# Side-chain changes in a minibinder against a Cajanus cajan protein

The binder covered a largely hydrophobic patch of strands and adjoining loops on an endonuclease/exonuclease/phosphatase domain-containing protein from Cajanus cajan.

Target sequence: MSCSATTSEFASHPQAISFTVVEGNKSWVCTAVYASPRVDLRQQGWAHLQELGGRVTMPWLVLGDFNEVMLSTECRGGRFSMARASQFLEVLNDCNLLDMGAKGLRFTWYRNHRGSVLAKRLDRAVCNVAWQAMFPEAYVENL

Starting 70-residue binder: MRIEYISENIPLLIFDNGDDPADVLKKLIKEFEKYLKKGKKDIEVIIDASKMDKKVFKEFMKLILKILKR

Structure prediction before any mutation:
Amino acid sequence: MSCSATTSEFASHPQAISFTVVEGNKSWVCTAVYASPRVDLRQQGWAHLQELGGRVTMPWLVLGDFNEVMLSTECRGGRFSMARASQFLEVLNDCNLLDMGAKGLRFTWYRNHRGSVLAKRLDRAVCNVAWQAMFPEAYVENL
Amino acid sequence: MRIEYISENIPLLIFDNGDDPADVLKKLIKEFEKYLKKGKKDIEVIIDASKMDKKVFKEFMKLILKILKR
């Protein structure tokens, strides 16, 4: 029986890398995410995040390309899937991760399609309450 | 950049002034690959970013995200 355990520690996944950051007397966990553009593979990334969420008790920041939107206002010119957005929101809620919002551009992904612009907010930062309390003046800027 | 080992499975990567974030990333990847070759899944990599200003840290994270896209 050699099935690789996916009860992985902070860094064992193709769609995410995790490491601990120390800044003076502060320490926290950083997870850099590139979720798969393929919906079926992205489920594995979601499961990895949920597993991390069950284990991480430190301040936690997760950022990168989640390849999914949470709200219809986060996309323009394309189709919005309420089912996929709800699943993404559920993953973040299960992990106790809160979207930090962003200043600057509203969208992080653009494509021209048949003379129209498709736009989505796929890149974001989310964090738990402990991280927010540790860095109360932190913000995200798209530009 | 310096590397210290807190324990056999906990490398500490210490960023110094003038270090290139790309070199730090290469070392981070190398440490993960080394432990994966040994069949270990419970590695903890620690980065001491005390000397890493906000601009350098942003560049470091961008480089990490580029690697993951592959």

At the outset, the binder's third strand and flanking loops formed backbone hydrogen bonds with target Thr20 and Val22, while its second helix lay against target Phe19, Trp28 and Ala32. All structures and binding outcomes were computed, not measured. Each step altered the incumbent, the best design so far, and was compared with it.

## Valine 45 to proline

Changing valine 45 to proline gave a better predicted binder, which became the incumbent. This loop residue kept its backbone hydrogen bond with target Thr20 and added packing on target Ala11. Proline's ring restricts the backbone and may have steadied the approach to the binder's third strand.

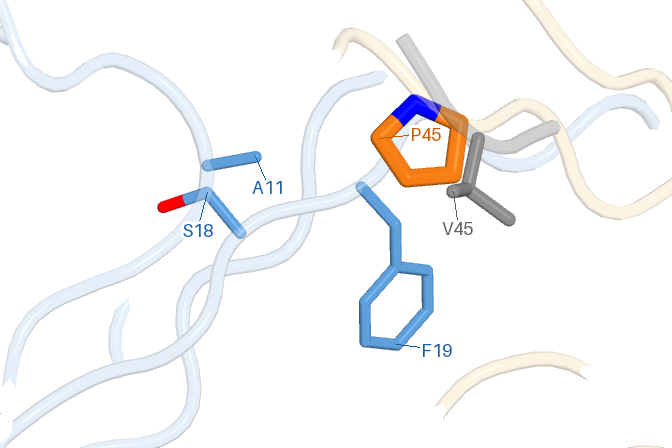
Valine 45 (gray) to proline (orange), with target Ala11, Ser18 and Phe19 (blue). Throughout, dashed lines are the polar contacts of just the one model drawn; the description keeps to bonds found in a majority of the models.

## Isoleucine 43 to leucine

The model indicated that isoleucine 43 to leucine left the interface about as strong, and the incumbent stayed. In this loop, isoleucine had only grazed target Phe10 and Ala11, and leucine made no lasting contact, so little was apparently at stake.

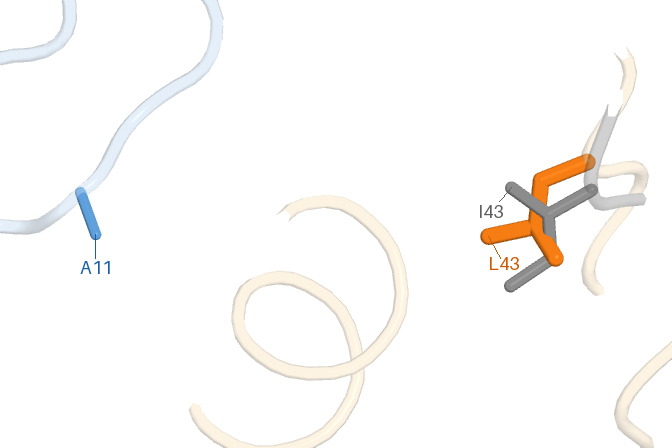
Isoleucine 43 to leucine, with target Ala11.

## Leucine 36 to glutamate

With leucine 36 changed to glutamate, the binder ended up stronger in the prediction and became the incumbent. Neither residue, in the first helix, steadily touched the target, suggesting an indirect effect. Elsewhere, binder Asn9 and Asp42 gained contacts with target Glu9, and binder Leu28 with target Phe19, while binder Phe32 lost packing.

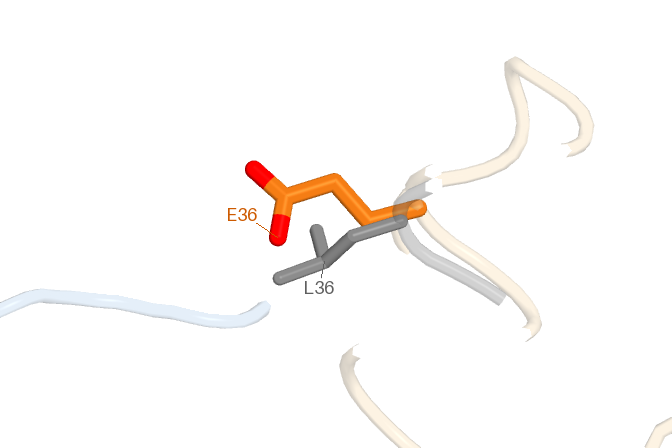
Leucine 36 to glutamate, with no target residue near enough to draw.

## Proline 45 to valine and serine 50 to glycine

Together, proline 45 to valine and serine 50 to glycine made for a far worse predicted binder and were dropped. Valine retained proline's contacts with target Phe19 and Thr20, but glycine lost the serine's hydrogen bond to the target Gly24 backbone. Either change could have loosened a loop flanking the binder's strand.

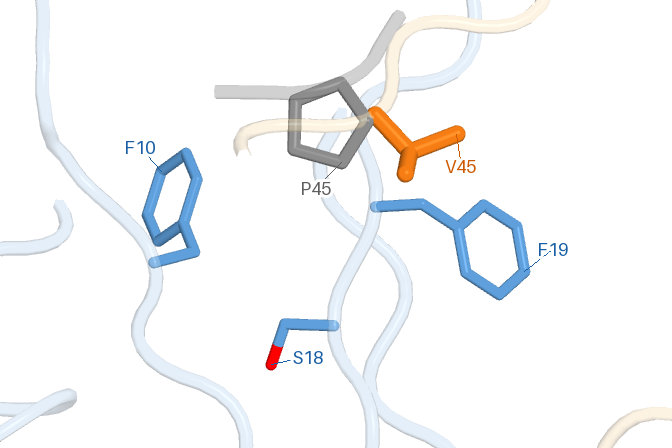
Proline 45 to valine, with target Phe10, Ser18 and Phe19.

## Glutamate 44 to glutamine

As for glutamate 44 to glutamine, the binder was predicted to bind about as well as before, and glutamate stayed. The neutral loop residue still packed on target Ser8 and also reached target Glu9. The charge seemed dispensable in this design.

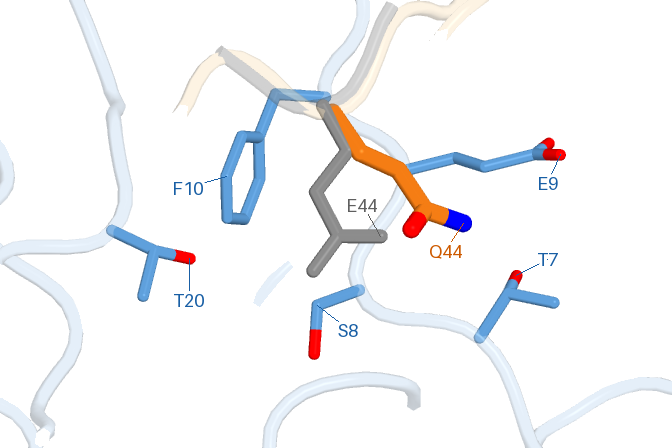
Glutamate 44 to glutamine, with target Ser8, Glu9 and Phe10.

## Phenylalanine 32 to serine

The phenylalanine 32 to serine variant was predicted to lose affinity and was discarded. From the first helix, phenylalanine had brushed target Phe10, Ser12, Ile17 and Ser18, whereas serine made no lasting contact. A small polar residue may have left this region underfilled.

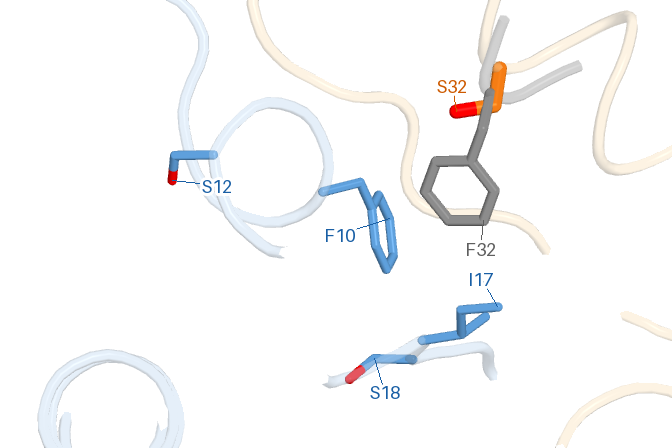
Phenylalanine 32 to serine, with target Phe10, Ser12, Ile17 and Ser18.

## Methionine 61 to phenylalanine

Methionine 61 to phenylalanine brought no appreciable change in predicted binding and was not kept. This second-helix position still packed on target Cys30 and Leu63. The ring also reached target Ala32, but binder Leu65 lost that contact, perhaps an even trade.

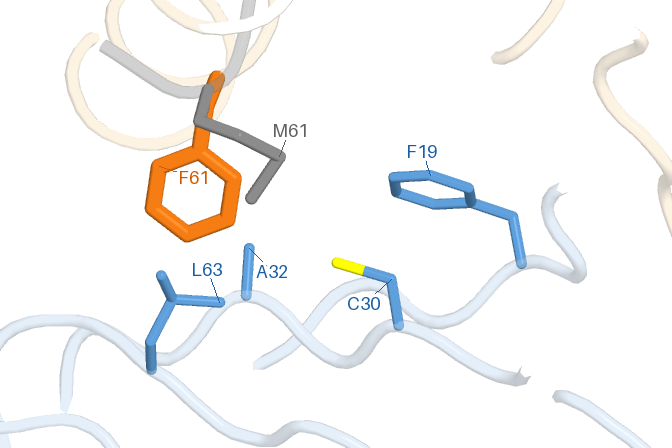
Methionine 61 to phenylalanine, with target Phe19, Cys30, Ala32 and Leu63.

## Proline 45 to serine and isoleucine 64 to leucine

In the model, proline 45 to serine with isoleucine 64 to leucine greatly weakened the interface, and both were dropped. Proline had packed on target Phe19, and the second-helix isoleucine on target Ile17, Phe19 and Ala32. The variant could not be placed reliably on the target, leaving its contacts and the cause unknown.

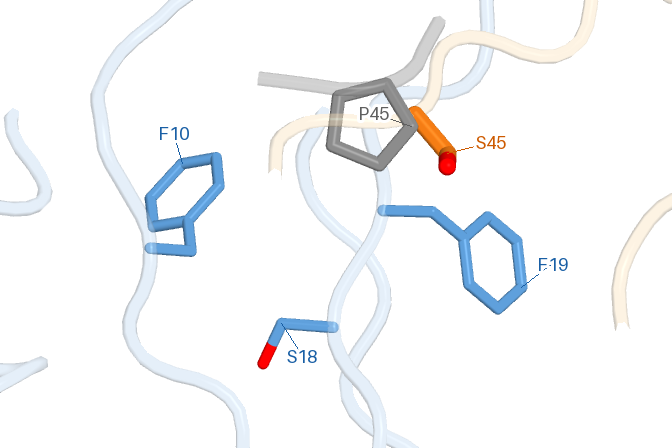
Proline 45 to serine, with target Phe10, Ser18 and Phe19.

## Aspartate 42 to glutamate and proline 45 to threonine

Swapping aspartate 42 to glutamate and proline 45 to threonine left a much weaker predicted binder, which was discarded. The longer acid in this loop kept packing on target Ala11 but lost the salt bridge with target Arg55. Threonine retained the bond to target Thr20 without packing on target Phe19. Either loss could have mattered.

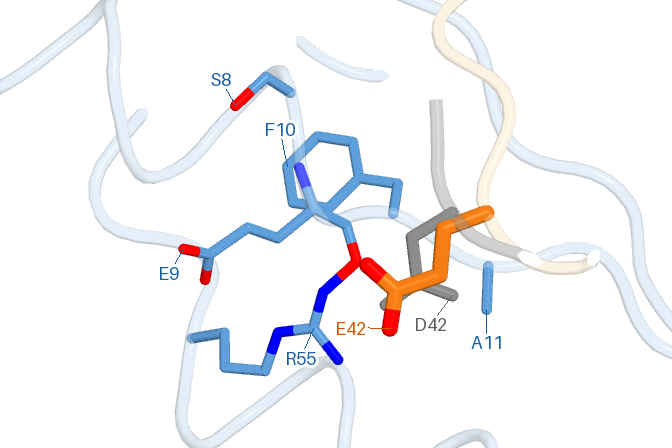
Aspartate 42 to glutamate, with target Glu9, Phe10, Ala11 and Arg55.

## Lysine 40 to phenylalanine and isoleucine 47 to valine

Against the target, lysine 40 to phenylalanine with isoleucine 47 to valine made for a worse predicted binder, so the incumbent stood. Loop position 40 had no lasting target contact either way. In the strand, the smaller valine preserved the backbone bonds and packing on target Phe19. Binder Asp42 lost its salt bridge with target Arg55, though neither change could be singled out.

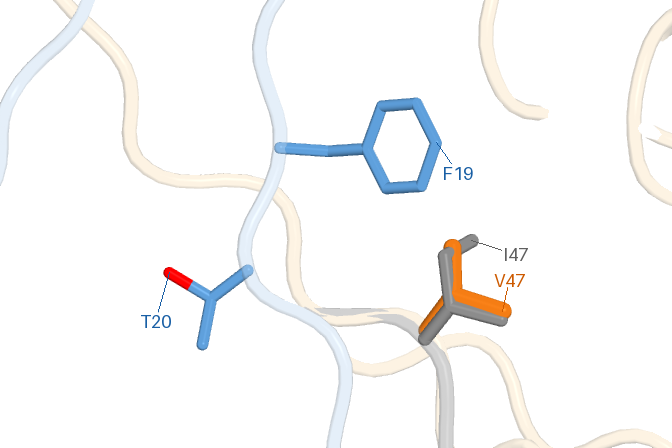
Isoleucine 47 to valine, with target Phe19 and Thr20.

## Proline 45 to tryptophan

As for proline 45 to tryptophan, the binder ended up with worse predicted binding, and proline stayed. Tryptophan maintained the contacts with target Phe19 and Thr20. Like the other replacements here, it lacked proline's backbone restraint, which may have mattered more than side-chain size.

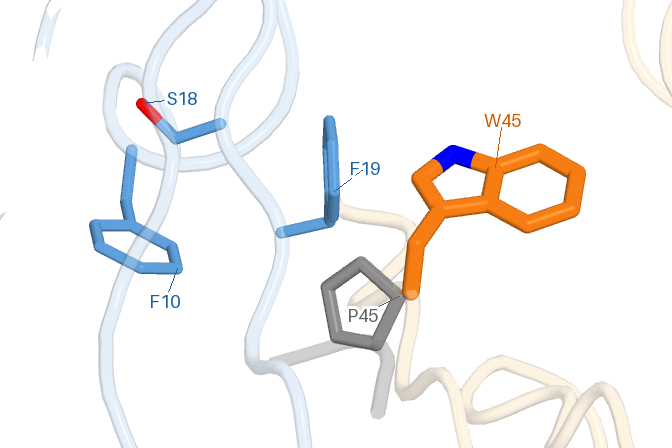
Proline 45 to tryptophan, with target Phe10, Ser18 and Phe19.

## Lysine 69 to methionine

The lysine 69 to methionine variant was predicted to lose much affinity and was dropped. Both residues packed on target Tyr34 from the end of the second helix, so local contacts did not explain the result. Farther away, binder Asp42 lost its contacts with target Phe10, Ala11 and Arg55.

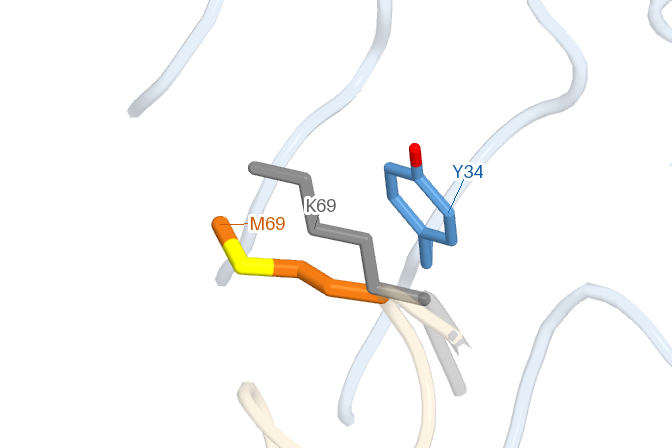
Lysine 69 to methionine, with target Tyr34.

## Phenylalanine 32 to leucine and arginine 70 to asparagine

Phenylalanine 32 to leucine with arginine 70 to asparagine gave a better predicted binder, the new incumbent. Leucine packed on target Ser12, which phenylalanine had only brushed, while terminal position 70 remained without lasting contact. Binder Glu44 gained packing on target Phe10 and a salt bridge with target Arg55. Leucine may have fitted better, but neither change was tested alone.

The contacts gained with glutamate 36 disappeared here, as in several poorer variants, so their loss alone was a weak explanation for those results.

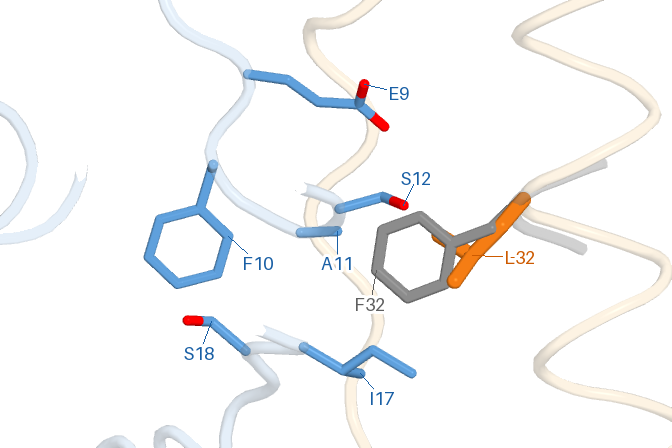
Phenylalanine 32 to leucine, with target Phe10, Ala11, Ser12 and Ile17.

## Leucine 65 to isoleucine

The model indicated that leucine 65 to isoleucine left the interface about as strong, and leucine stayed. This second-helix position kept target Gly64 but lost target Ala32. New packing of binder Leu68 on target Tyr34 may have compensated.

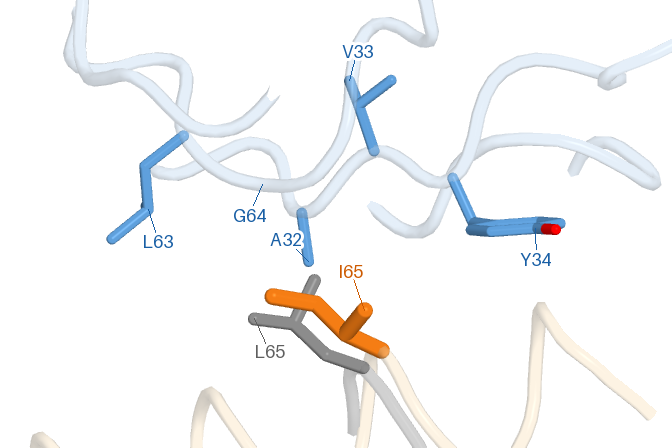
Leucine 65 to isoleucine, with target Ala32, Tyr34 and Gly64.

## Lysine 69 to glutamate

With lysine 69 changed to glutamate, predicted binding resembled that of the incumbent, which stayed. Packing on target Tyr34 survived the charge reversal. Given the earlier methionine result, this helix end may have preferred a charged residue of either sign, although the incumbents differed.

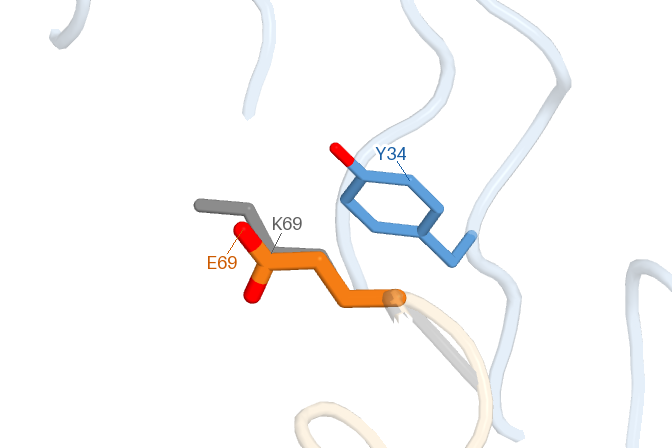
Lysine 69 to glutamate, with target Tyr34.

## Lysine 41 to alanine and isoleucine 64 to tyrosine

Together, lysine 41 to alanine and isoleucine 64 to tyrosine made for a far worse predicted binder and were discarded. Alanine gave up a marginal loop contact with target Glu9. Tyrosine kept isoleucine's packing partners and added a hydrogen bond to the target Ile17 backbone, but binder Ser50 lost its backbone bond with target Val22. The bulky ring may have shifted the binder, though its effect was not isolated.

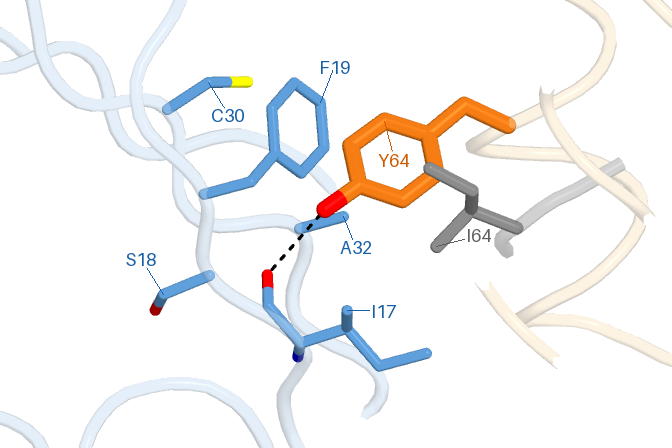
Isoleucine 64 to tyrosine, with target Ile17, Phe19 and Ala32.

## Isoleucine 47 to tyrosine

As for isoleucine 47 to tyrosine, predicted binding became far worse, and isoleucine stayed. The strand's backbone bonds and packing on target Phe19 persisted, but binder Ile64 lost contact with target Ala32. The larger ring may have crowded the neighboring helix.

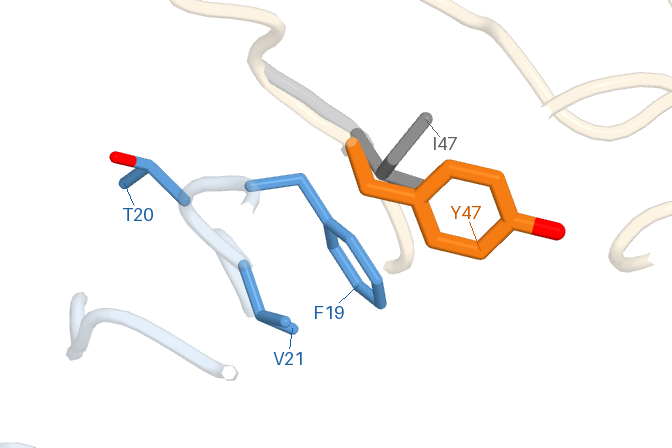
Isoleucine 47 to tyrosine, with target Phe19, Thr20 and Val21.

## What the predictions favored

The best design carried valine 45 to proline, leucine 36 to glutamate, phenylalanine 32 to leucine and arginine 70 to asparagine. It was predicted to bind far better than the start, with a confidently modelled interface.

Final sequence: MRIEYISENIPLLIFDNGDDPADVLKKLIKELEKYEKKGKKDIEPIIDASKMDKKVFKEFMKLILKILKN

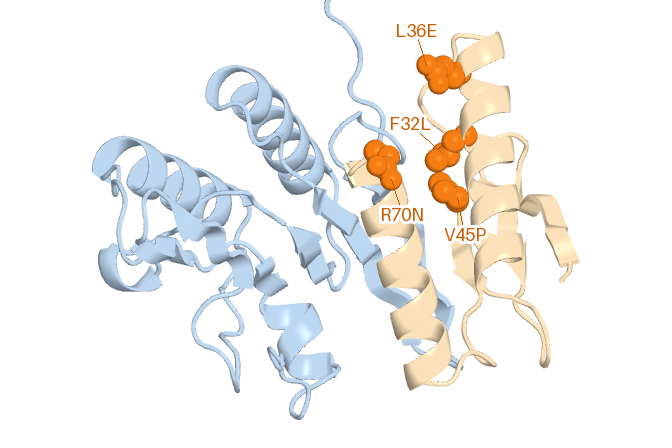
The final complex, with the target pale blue, the binder pale orange and changed side chains as orange spheres.

The predictions favored backbone pairing with target Thr20 and Val22 through binder Pro45, Ile47, Ala49 and Ser50, with rigid proline at 45 and isoleucine at 47. Beside this strand, hydrophobic binder residues Phe57, Phe60, Met61, Ile64, Leu65 and Leu68 covered the target face around Ile17, Phe19, Trp28 and Ala32. Binder positions 61 and 65 tolerated similar hydrophobic replacements.

At the periphery, the favored binder had leucine at 32, glutamate at 36, an acidic loop residue near target Arg55 and a charged residue at 69. The predictions argued against replacing binder Pro45, and against serine at 32, methionine at 69 and tyrosine at 47. Paired changes also cast doubt on glycine at 50 and on replacing binder Ile64.